# Editing a minibinder against an Mth938-like domain-containing protein

The target is an Mth938-like domain-containing protein from Betaproteobacteria.

Target sequence: MKLQSDPHSGAHTITGYGDGYVEINQIAYSHAVLLRSDGEILAWPVASFDDLASAHFADMAILKPELILIGTGKRQRFPRPELLKTLIDAKIGFEVMDSQAACRTYNILVGEGRQVLLALIVEAP

Starting binder sequence: MSEREEMIELLVEGKLIIPLLPVMGHLPPKAFRAAMKAAIELAKARDKGDRRRARRAARRIIRILEKEPKEAKEFEDKYREYAAEQ

Co-folded model of the target and the binder:
């Protein structure tokens, strides 16, 4: 399926996800990203799921999202509860899933006009 | 303390990380890869409370930006915006 993002629409959509990359508006990125449909695409300094730390969750909370989709890489892995405490204390909703599922869910929610932050891990091959 | 030193300390404290991310994204590919590596090291050092290592990583990010006049100015502008709000 071909997904096209019109630059004038201002919406970011995921057009691909694979081994070592995510494709946003048909441009490939080989690193983790923090993404909202109406914001600039942010490089997220996370190399792998195992490197997730409290600092990363604090950084996400600074963006004050209502909902975070956390894409954990090639398979769903749940972050240790102490890492999620920052989001829970701030009453920020979150969903955890593998990165491919996160990309599809992001596109659906953005297509419905929902405001979500995609925190997407992209693991090196 | 100089603006340079303040930017380094704010990065160590996590207060300029979000403003840094878009500036990094505008870097040329080689500089971006180096800055991303340093930003990953900064996050690890911050998590461990290792301020010496965190400061070293933050300083590397600043040195990378300083080689790119446009991105250096962009980050300085974000720092001044942050400072004006304090």

Every structure and binding outcome here is a computed prediction, and none comes from an experiment.

## Round 1: Leu21Phe

The binder's Leu21, in helix 2, rests against the target's Leu42 and Pro45. Does Leu21Phe favour binding or disfavour it?

It strongly disfavours predicted binding, so the starting design remains the running best. No reliable bound arrangement emerges, perhaps because this version of the binder cannot accommodate the larger ring at the interface.

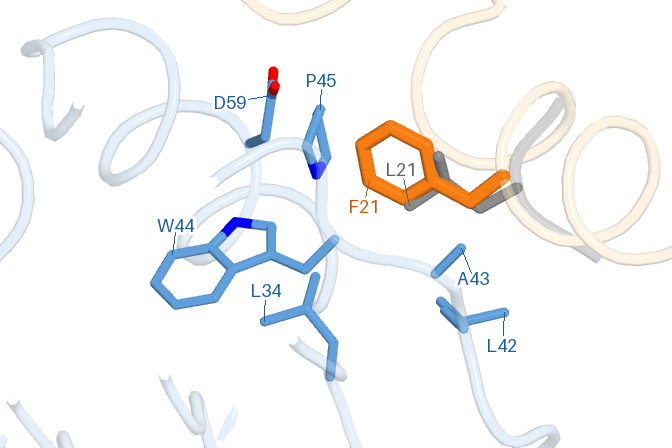
Leu21Phe, with the old side chain in gray, the new one in orange, and target residues including Leu42 and Pro45 in blue. Only one of the repeated predictions is pictured each time, with dashes for its possible hydrogen bonds; the description keeps to bonds found in a majority of the models.

## Round 2: Ile40Leu and Arg46Lys

In the binder's helix 3, Ile40 touches target Pro45, and Arg46 forms a salt bridge with target Asp59. Do Ile40Leu and Arg46Lys together make a weaker binder?

Yes, a far weaker one is predicted, and both edits are dropped. The variant cannot be placed on the target with confidence. Both swaps preserve chemical character, which suggests that shape or reach matters, though either could be responsible.

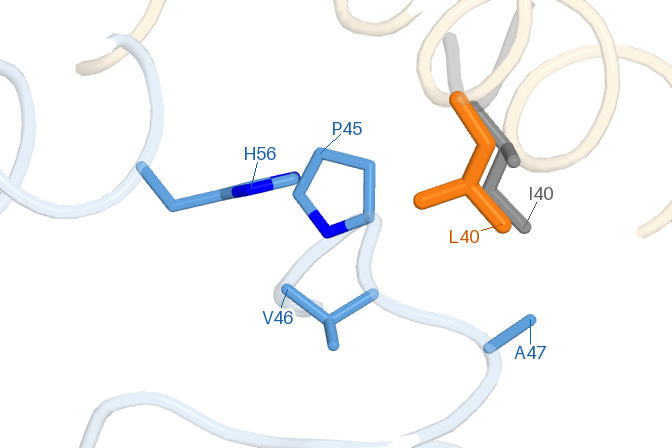
Ile40Leu, overlaid on the earlier design's pose, near target Pro45, Val46, Ala47 and His56.

## Round 3: Ile40Asp

What is the expected effect of Ile40Asp, which replaces the binder's hydrophobic contact with target Pro45 by an acidic side chain?

It is expected to diminish binding and is not kept. Asp40 sits close to target Asp51, so repulsion probably adds to the cost of losing the packing. Elsewhere, binder Lys44 gains contact with target Asp51, while binder Pro22 loses touch with target Glu40.

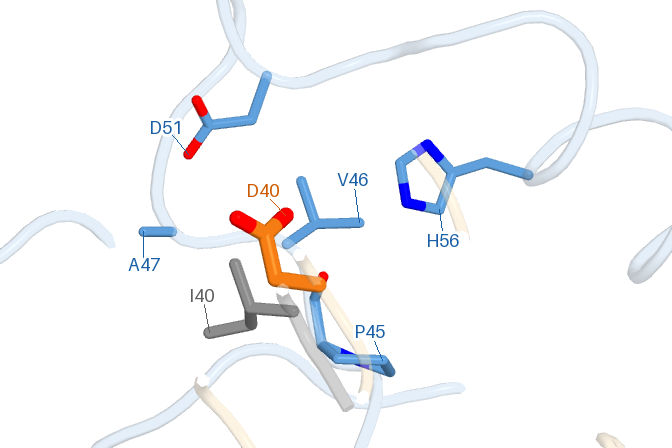
Ile40Asp beside target Pro45, Val46, Ala47, Asp51 and His56.

## Round 4: Met36Asp and Asp47Ala

In helix 3, binder Met36 lies against target His31, Ala43, Trp44 and Pro45. Binder Asp47 touches target Ala53 and hydrogen-bonds to the backbone of target Ser54. What is the call on Met36Asp with Asp47Ala: keep, cut or indifferent?

Cut; predicted binding worsens greatly, and no dependable complex appears. Burying a charge at position 36 could be costly, as could losing the hydrogen bond at 47, but this round cannot separate the two.

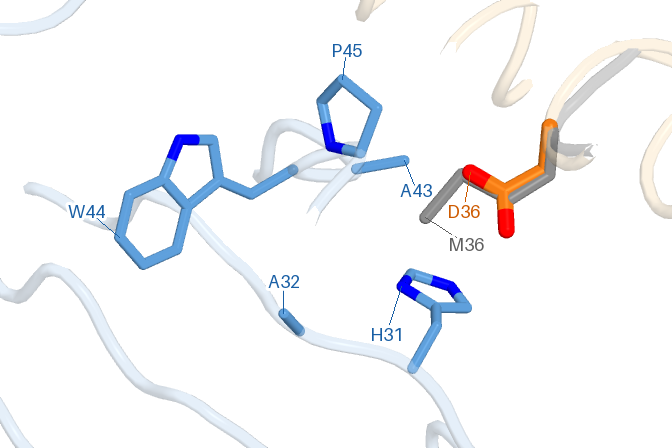
Met36Asp, overlaid on the earlier design's pose, near target His31, Ala43, Trp44 and Pro45.

## Round 5: Leu21Tyr

Leu21Tyr replaces the binder leucine that meets target Leu42 and Pro45. Is its effect on affinity positive, negative or null?

Strongly negative in the prediction, so leucine stays. The binding geometry is too uncertain to read contacts from. As in round 1, an aromatic ring here seems to suit the starting design poorly.

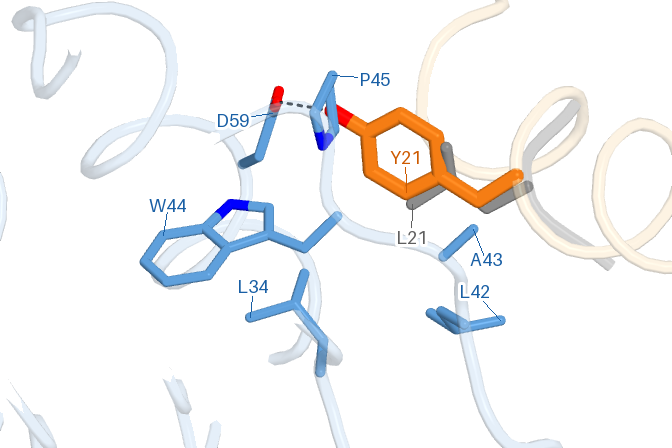
Leu21Tyr with target residues including Leu34, Leu42, Trp44 and Pro45.

## Round 6: Pro22Ser

Binder Pro22, in helix 2, leans on target Glu40 and Leu42. Following Pro22Ser, how does the binder compare with the running best?

It is predicted to bind better and becomes the running best. Ser22 hydrogen-bonds to target Glu40, and binder Ile18 trades contact with target Asp59 for Leu42. A hydrogen-bond donor probably suits the acidic glutamate better than proline does, and removing proline may also relax the helix.

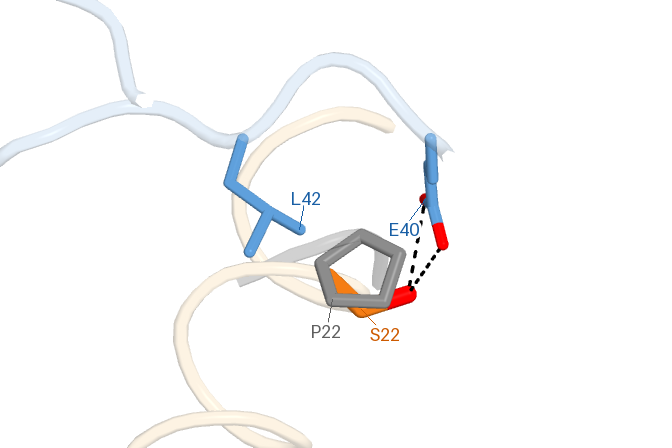
Pro22Ser next to target Glu40 and Leu42.

## Round 7: Ile17Asn and Ile40Arg

Binder Ile17, in helix 2, touches target Asp59, while binder Ile40 touches target Pro45. Do Ile17Asn and Ile40Arg together favour binding or disfavour it?

They disfavour it in the model, and neither is kept. Asn17 only grazes Asp59, while Arg40 stretches along target Pro45, Val46 and Ala47. Binder Ile18 regains Asp59, but binder Arg46 loses both its salt bridge to that residue and its contact with target Ala55. Those losses may outweigh the added packing.

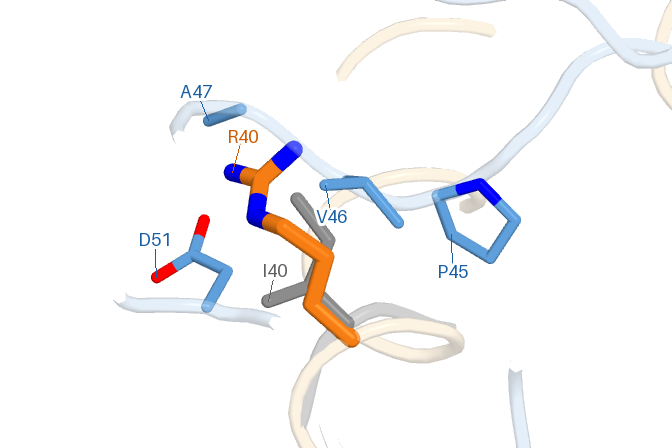
Ile40Arg alongside target Pro45, Val46, Ala47 and Asp51.

## Round 8: Ala39Trp

The binder's Ala39, in helix 3, sits against target Pro45. Does Ala39Trp make this a weaker binder?

Yes, much weaker by prediction, so alanine stays. No credible docked structure results. A space that fits a methyl group probably has no room for tryptophan's double ring.

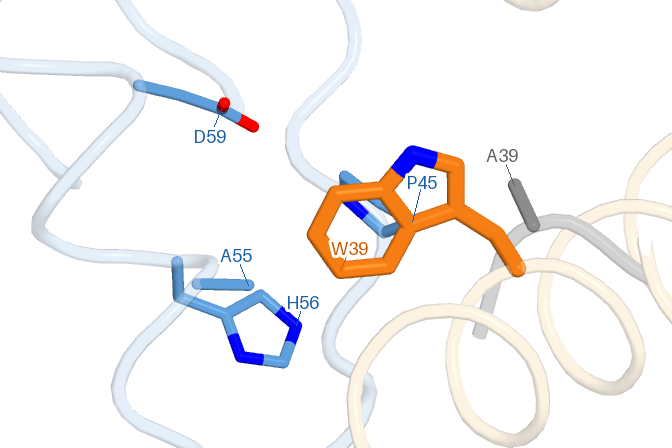
Ala39Trp with target Pro45, Ala55, His56 and Asp59.

## Round 9: Ile18Tyr and Met36Trp

Binder Ile18, in helix 2, nestles against target Leu42, Ile62 and Leu63, and binder Met36 against target His31, Trp44 and Pro45. What effect is expected from Ile18Tyr with Met36Trp?

The pair is expected to diminish binding and is set aside. Tyr18 loses target Ile62, Trp36 adds target Ala43, and a salt bridge between binder Lys44 and target Asp51 disappears. The bulky rings may disturb the fit, though neither can be blamed individually.

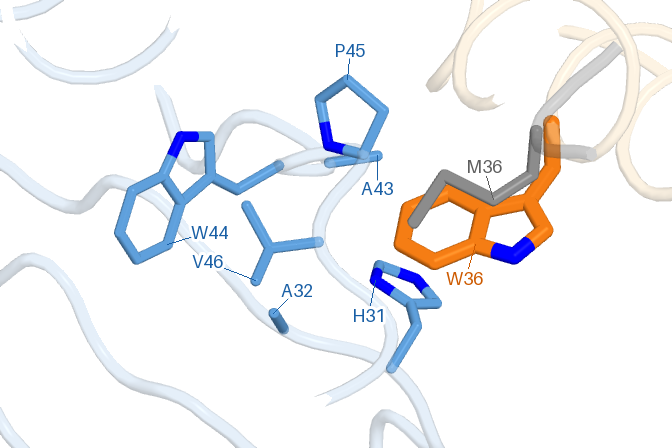
Met36Trp among target residues including His31, Ala43, Trp44 and Pro45.

## Round 10: Ile17Leu

Ile17Leu moves the branch point of a binder side chain that rests on target Asp59. Keep, cut or indifferent?

Cut; modelled binding worsens sharply. Leu17 hardly reaches Asp59, and binder Arg46 loses its salt bridge there along with its contact with target Ala55. Isoleucine's particular shape may help hold this region together in a way that hydrophobicity alone does not.

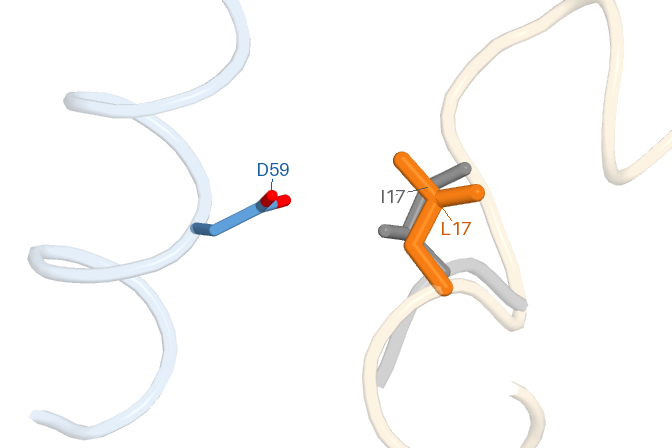
Ile17Leu beside target Asp59.

## Round 11: Asp47Ser

Binder Asp47 now touches target Ala53 and Ser54, hydrogen-bonding to the latter's backbone and side chain. Is the effect of Asp47Ser on affinity positive, negative or null?

Positive, as computed, and Ser47 joins Ser22 in the running best. It hydrogen-bonds to the backbone of target Ser54 and Ala55. A small, neutral hydroxyl may fit against the start of this target helix more easily than a carboxylate, which is costly to pull away from water.

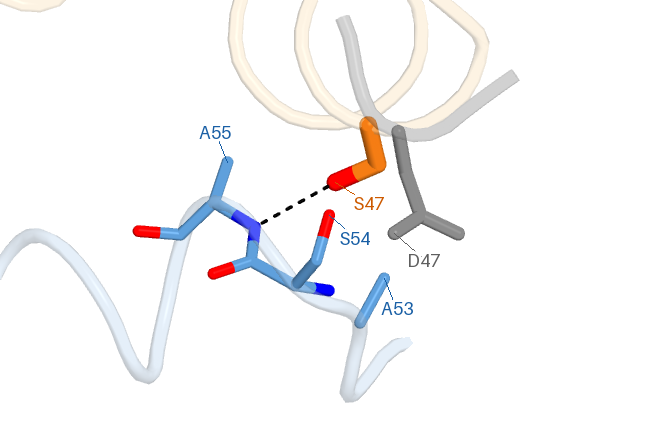
Asp47Ser near target Ala53, Ser54 and Ala55.

## Round 12: Ile17Asn

Binder Ile17 still lies against target Asp59. Following Ile17Asn alone, how does the binder compare with the running best?

It is predicted to bind worse, so isoleucine stays. Asn17 both touches Asp59 and hydrogen-bonds to it, but binder Ile18 shifts from target Leu42 to Asp59. The new bond apparently does not repay the lost hydrophobic packing.

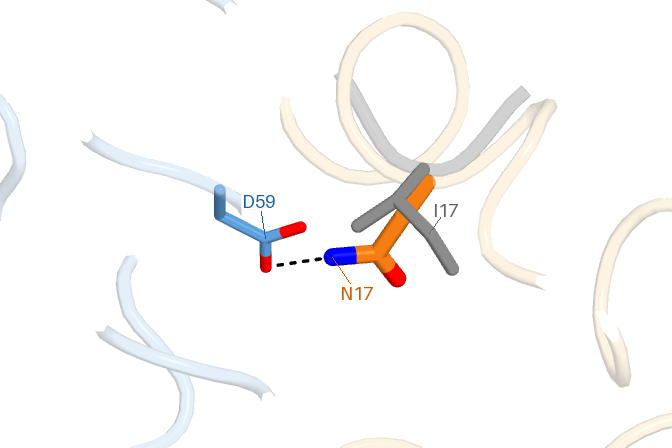
Ile17Asn next to target Asp59.

## Round 13: Ser22Arg

Binder Ser22 hydrogen-bonds to target Glu40. Does Ser22Arg favour binding or disfavour it?

Neither, it seems: predicted binding is about the same, and serine stays. Arg22 forms a salt bridge with Glu40 and lies against it and target Leu42, but it also approaches the target's positively charged Arg36. The attraction and repulsion may roughly cancel.

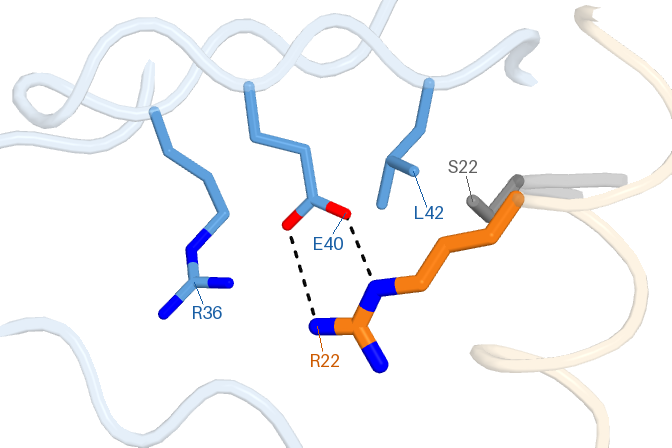
Ser22Arg with target Arg36, Glu40 and Leu42.

## Round 14: Ile17Tyr

Ile17Tyr puts an aromatic ring where the binder's isoleucine meets target Asp59. Does it weaken binding?

Yes, weaker binding is predicted, and the edit is dropped. Tyr17 reaches target Pro45 as well as Asp59, and binder Lys44 gains contact with target Asp51, but binder Met36 loses target His31. The ring may nudge the binder into a poorer overall fit despite its extra contact.

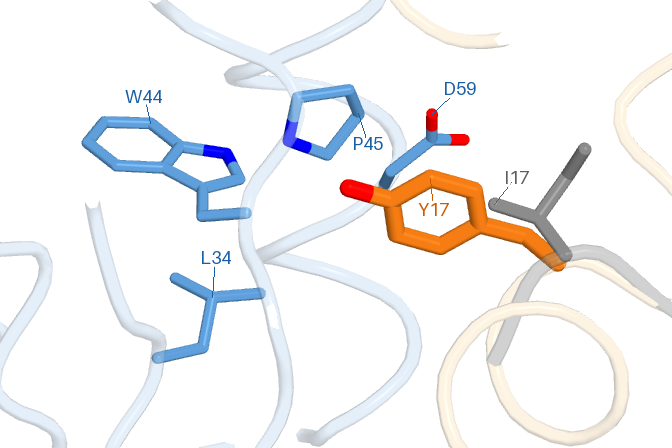
Ile17Tyr near target Leu34, Trp44, Pro45 and Asp59.

## Round 15: Ser22Asn

What is the expected effect of Ser22Asn, which swaps the binder hydroxyl bonded to target Glu40 for an amide?

Essentially no effect on binding is expected, so the running best stands. Asn22 keeps the hydrogen bond and also touches target Leu42. Serine, arginine and asparagine all offer Glu40 a polar partner and all avoid proline, which may be why they fare alike.

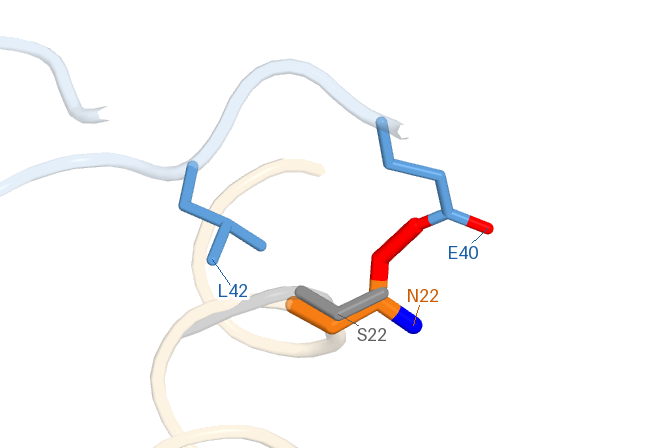
Ser22Asn beside target Glu40 and Leu42.

## Round 16: Ala43Phe

The binder's own Ala43, in helix 3, touches target His56. Is Ala43Phe one to keep, cut or regard with indifference?

Indifference; predicted binding is flat, and alanine is retained. Phe43 spreads over target Pro45, Ala55, His56 and Asp59. There seems to be room for a ring, but the contacts do not explain why it brings no gain.

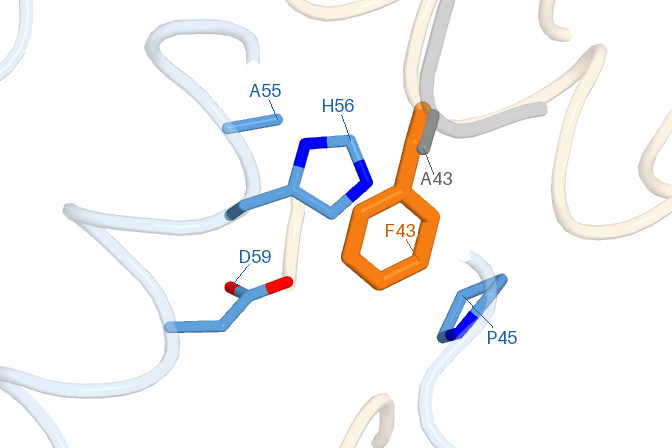
Binder edit Ala43Phe with target Pro45, Ala55, His56 and Asp59.

## Round 17: Ser47Leu

Binder Ser47 hydrogen-bonds to the backbone of target Ser54 and Ala55. Is the effect of Ser47Leu on affinity positive, negative or null?

The predicted effect is heavily negative, and serine stays. The model finds no trustworthy placement for the variant. Leucine's side chain cannot make those hydrogen bonds, and its bulk probably crowds the target backbone.

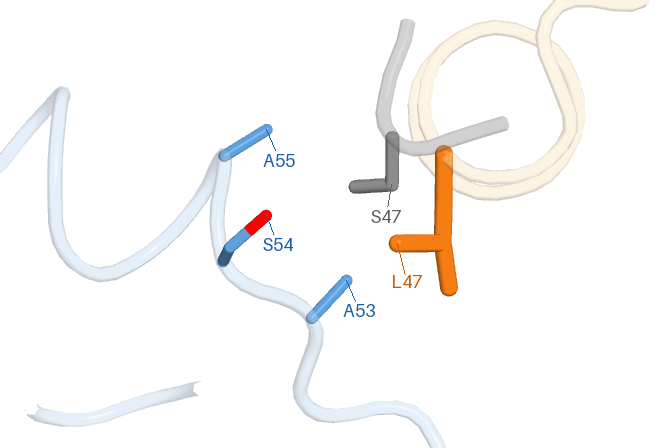
Ser47Leu near target Ala53, Ser54 and Ala55.

## Round 18: Ile40Gly and Arg46Met

Binder Ile40 rests on target Pro45, while binder Arg46 touches target Ala55 and pairs with the charge of target Asp59. Following Ile40Gly and Arg46Met, how does the binder compare with the running best?

It binds worse in the model, and both edits are discarded. Gly40 and Met46 only brush Pro45 and Ala55, respectively, and the salt bridge is gone, although binder Ser47 gains a hydrogen bond to target Ser54. Lost packing, lost charge pairing or both could account for the decline.

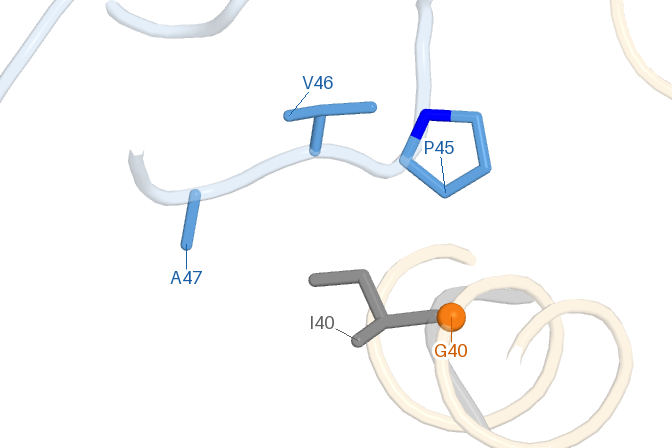
Ile40Gly beside target Pro45, Val46 and Ala47.

## Round 19: Leu21Phe and Phe32Arg

Binder Leu21 contacts target Leu42 and Pro45, and binder Phe32, in helix 3, contacts target His31 and Ala43. Do Leu21Phe and Phe32Arg together favour binding or disfavour it?

They favour predicted binding, and both enter the running best. Phe21 settles among target Leu34, Leu42, Ala43, Trp44, Pro45 and Asp59, and its backbone hydrogen-bonds to that of target Ala43. Arg32 touches only His31. Binder Met24 gains target Pro45 as binder Met36 loses it, binder His26 hydrogen-bonds to target Glu40, and binder Ile40 reaches target Val46.

Leu21Phe alone fares very poorly in round 1, so its effect appears to depend on the surrounding sequence. Arg32, the earlier Ser22 and Ser47, or some combination may let the ring find its place. Neither new edit can be credited on its own.

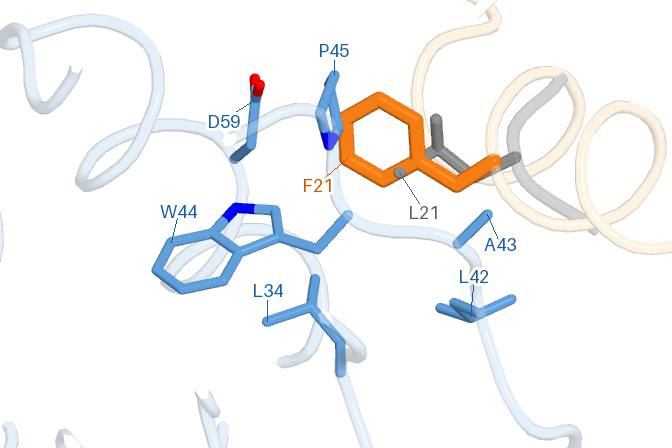
Leu21Phe among target Leu34, Leu42, Ala43, Trp44, Pro45 and Asp59.

## Which design is best overall?

The round 19 design, carrying Leu21Phe, Pro22Ser, Phe32Arg and Asp47Ser, is predicted to bind far better than the start, and its interface is modelled with confidence.

Final binder sequence: MSEREEMIELLVEGKLIIPLFSVMGHLPPKARRAAMKAAIELAKARSKGDRRRARRAARRIIRILEKEPKEAKEFEDKYREYAAEQ

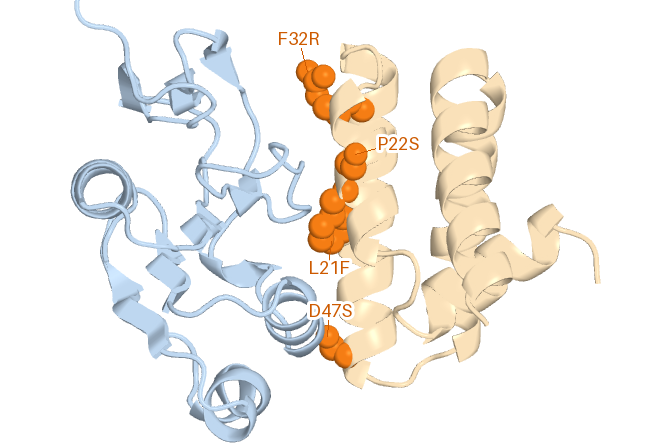
The whole final complex, with the target in pale blue, the binder in pale orange, and side chains that differ from the start as orange spheres.

## What does this target want from a binder?

The predictions favour closely fitted hydrophobic side chains over the target's loop from Leu42 to Pro45 and the neighbouring helix bearing Asp59, Ile62 and Leu63. The binder supplies Ile17, Ile18, Phe21 and Met24 from helix 2, and Met36, Ala39 and Ile40 from helix 3. Isoleucine outperforms every alternative tried at 17, while phenylalanine at 21 is favoured only in the design that also has Ser22, Arg32 and Ser47.

Around that core, the predictions favour polar partners: serine, asparagine or arginine at binder position 22 for target Glu40, and a small hydroxyl at 47 for the backbone of target Ser54 and Ala55. The best design also pairs binder Arg46 with target Asp59, and binder Lys44 with target Asp51. Binder position 43 accepts either alanine or phenylalanine.

They argue against a bulky residue at binder position 39, an acid at 40 near target Asp51, a large hydrophobic side chain at 47, proline at 22, and edits that break Arg46's salt bridge. Extra contacts alone do not ensure better predicted binding, so each edit is best judged by what happens across the whole interface.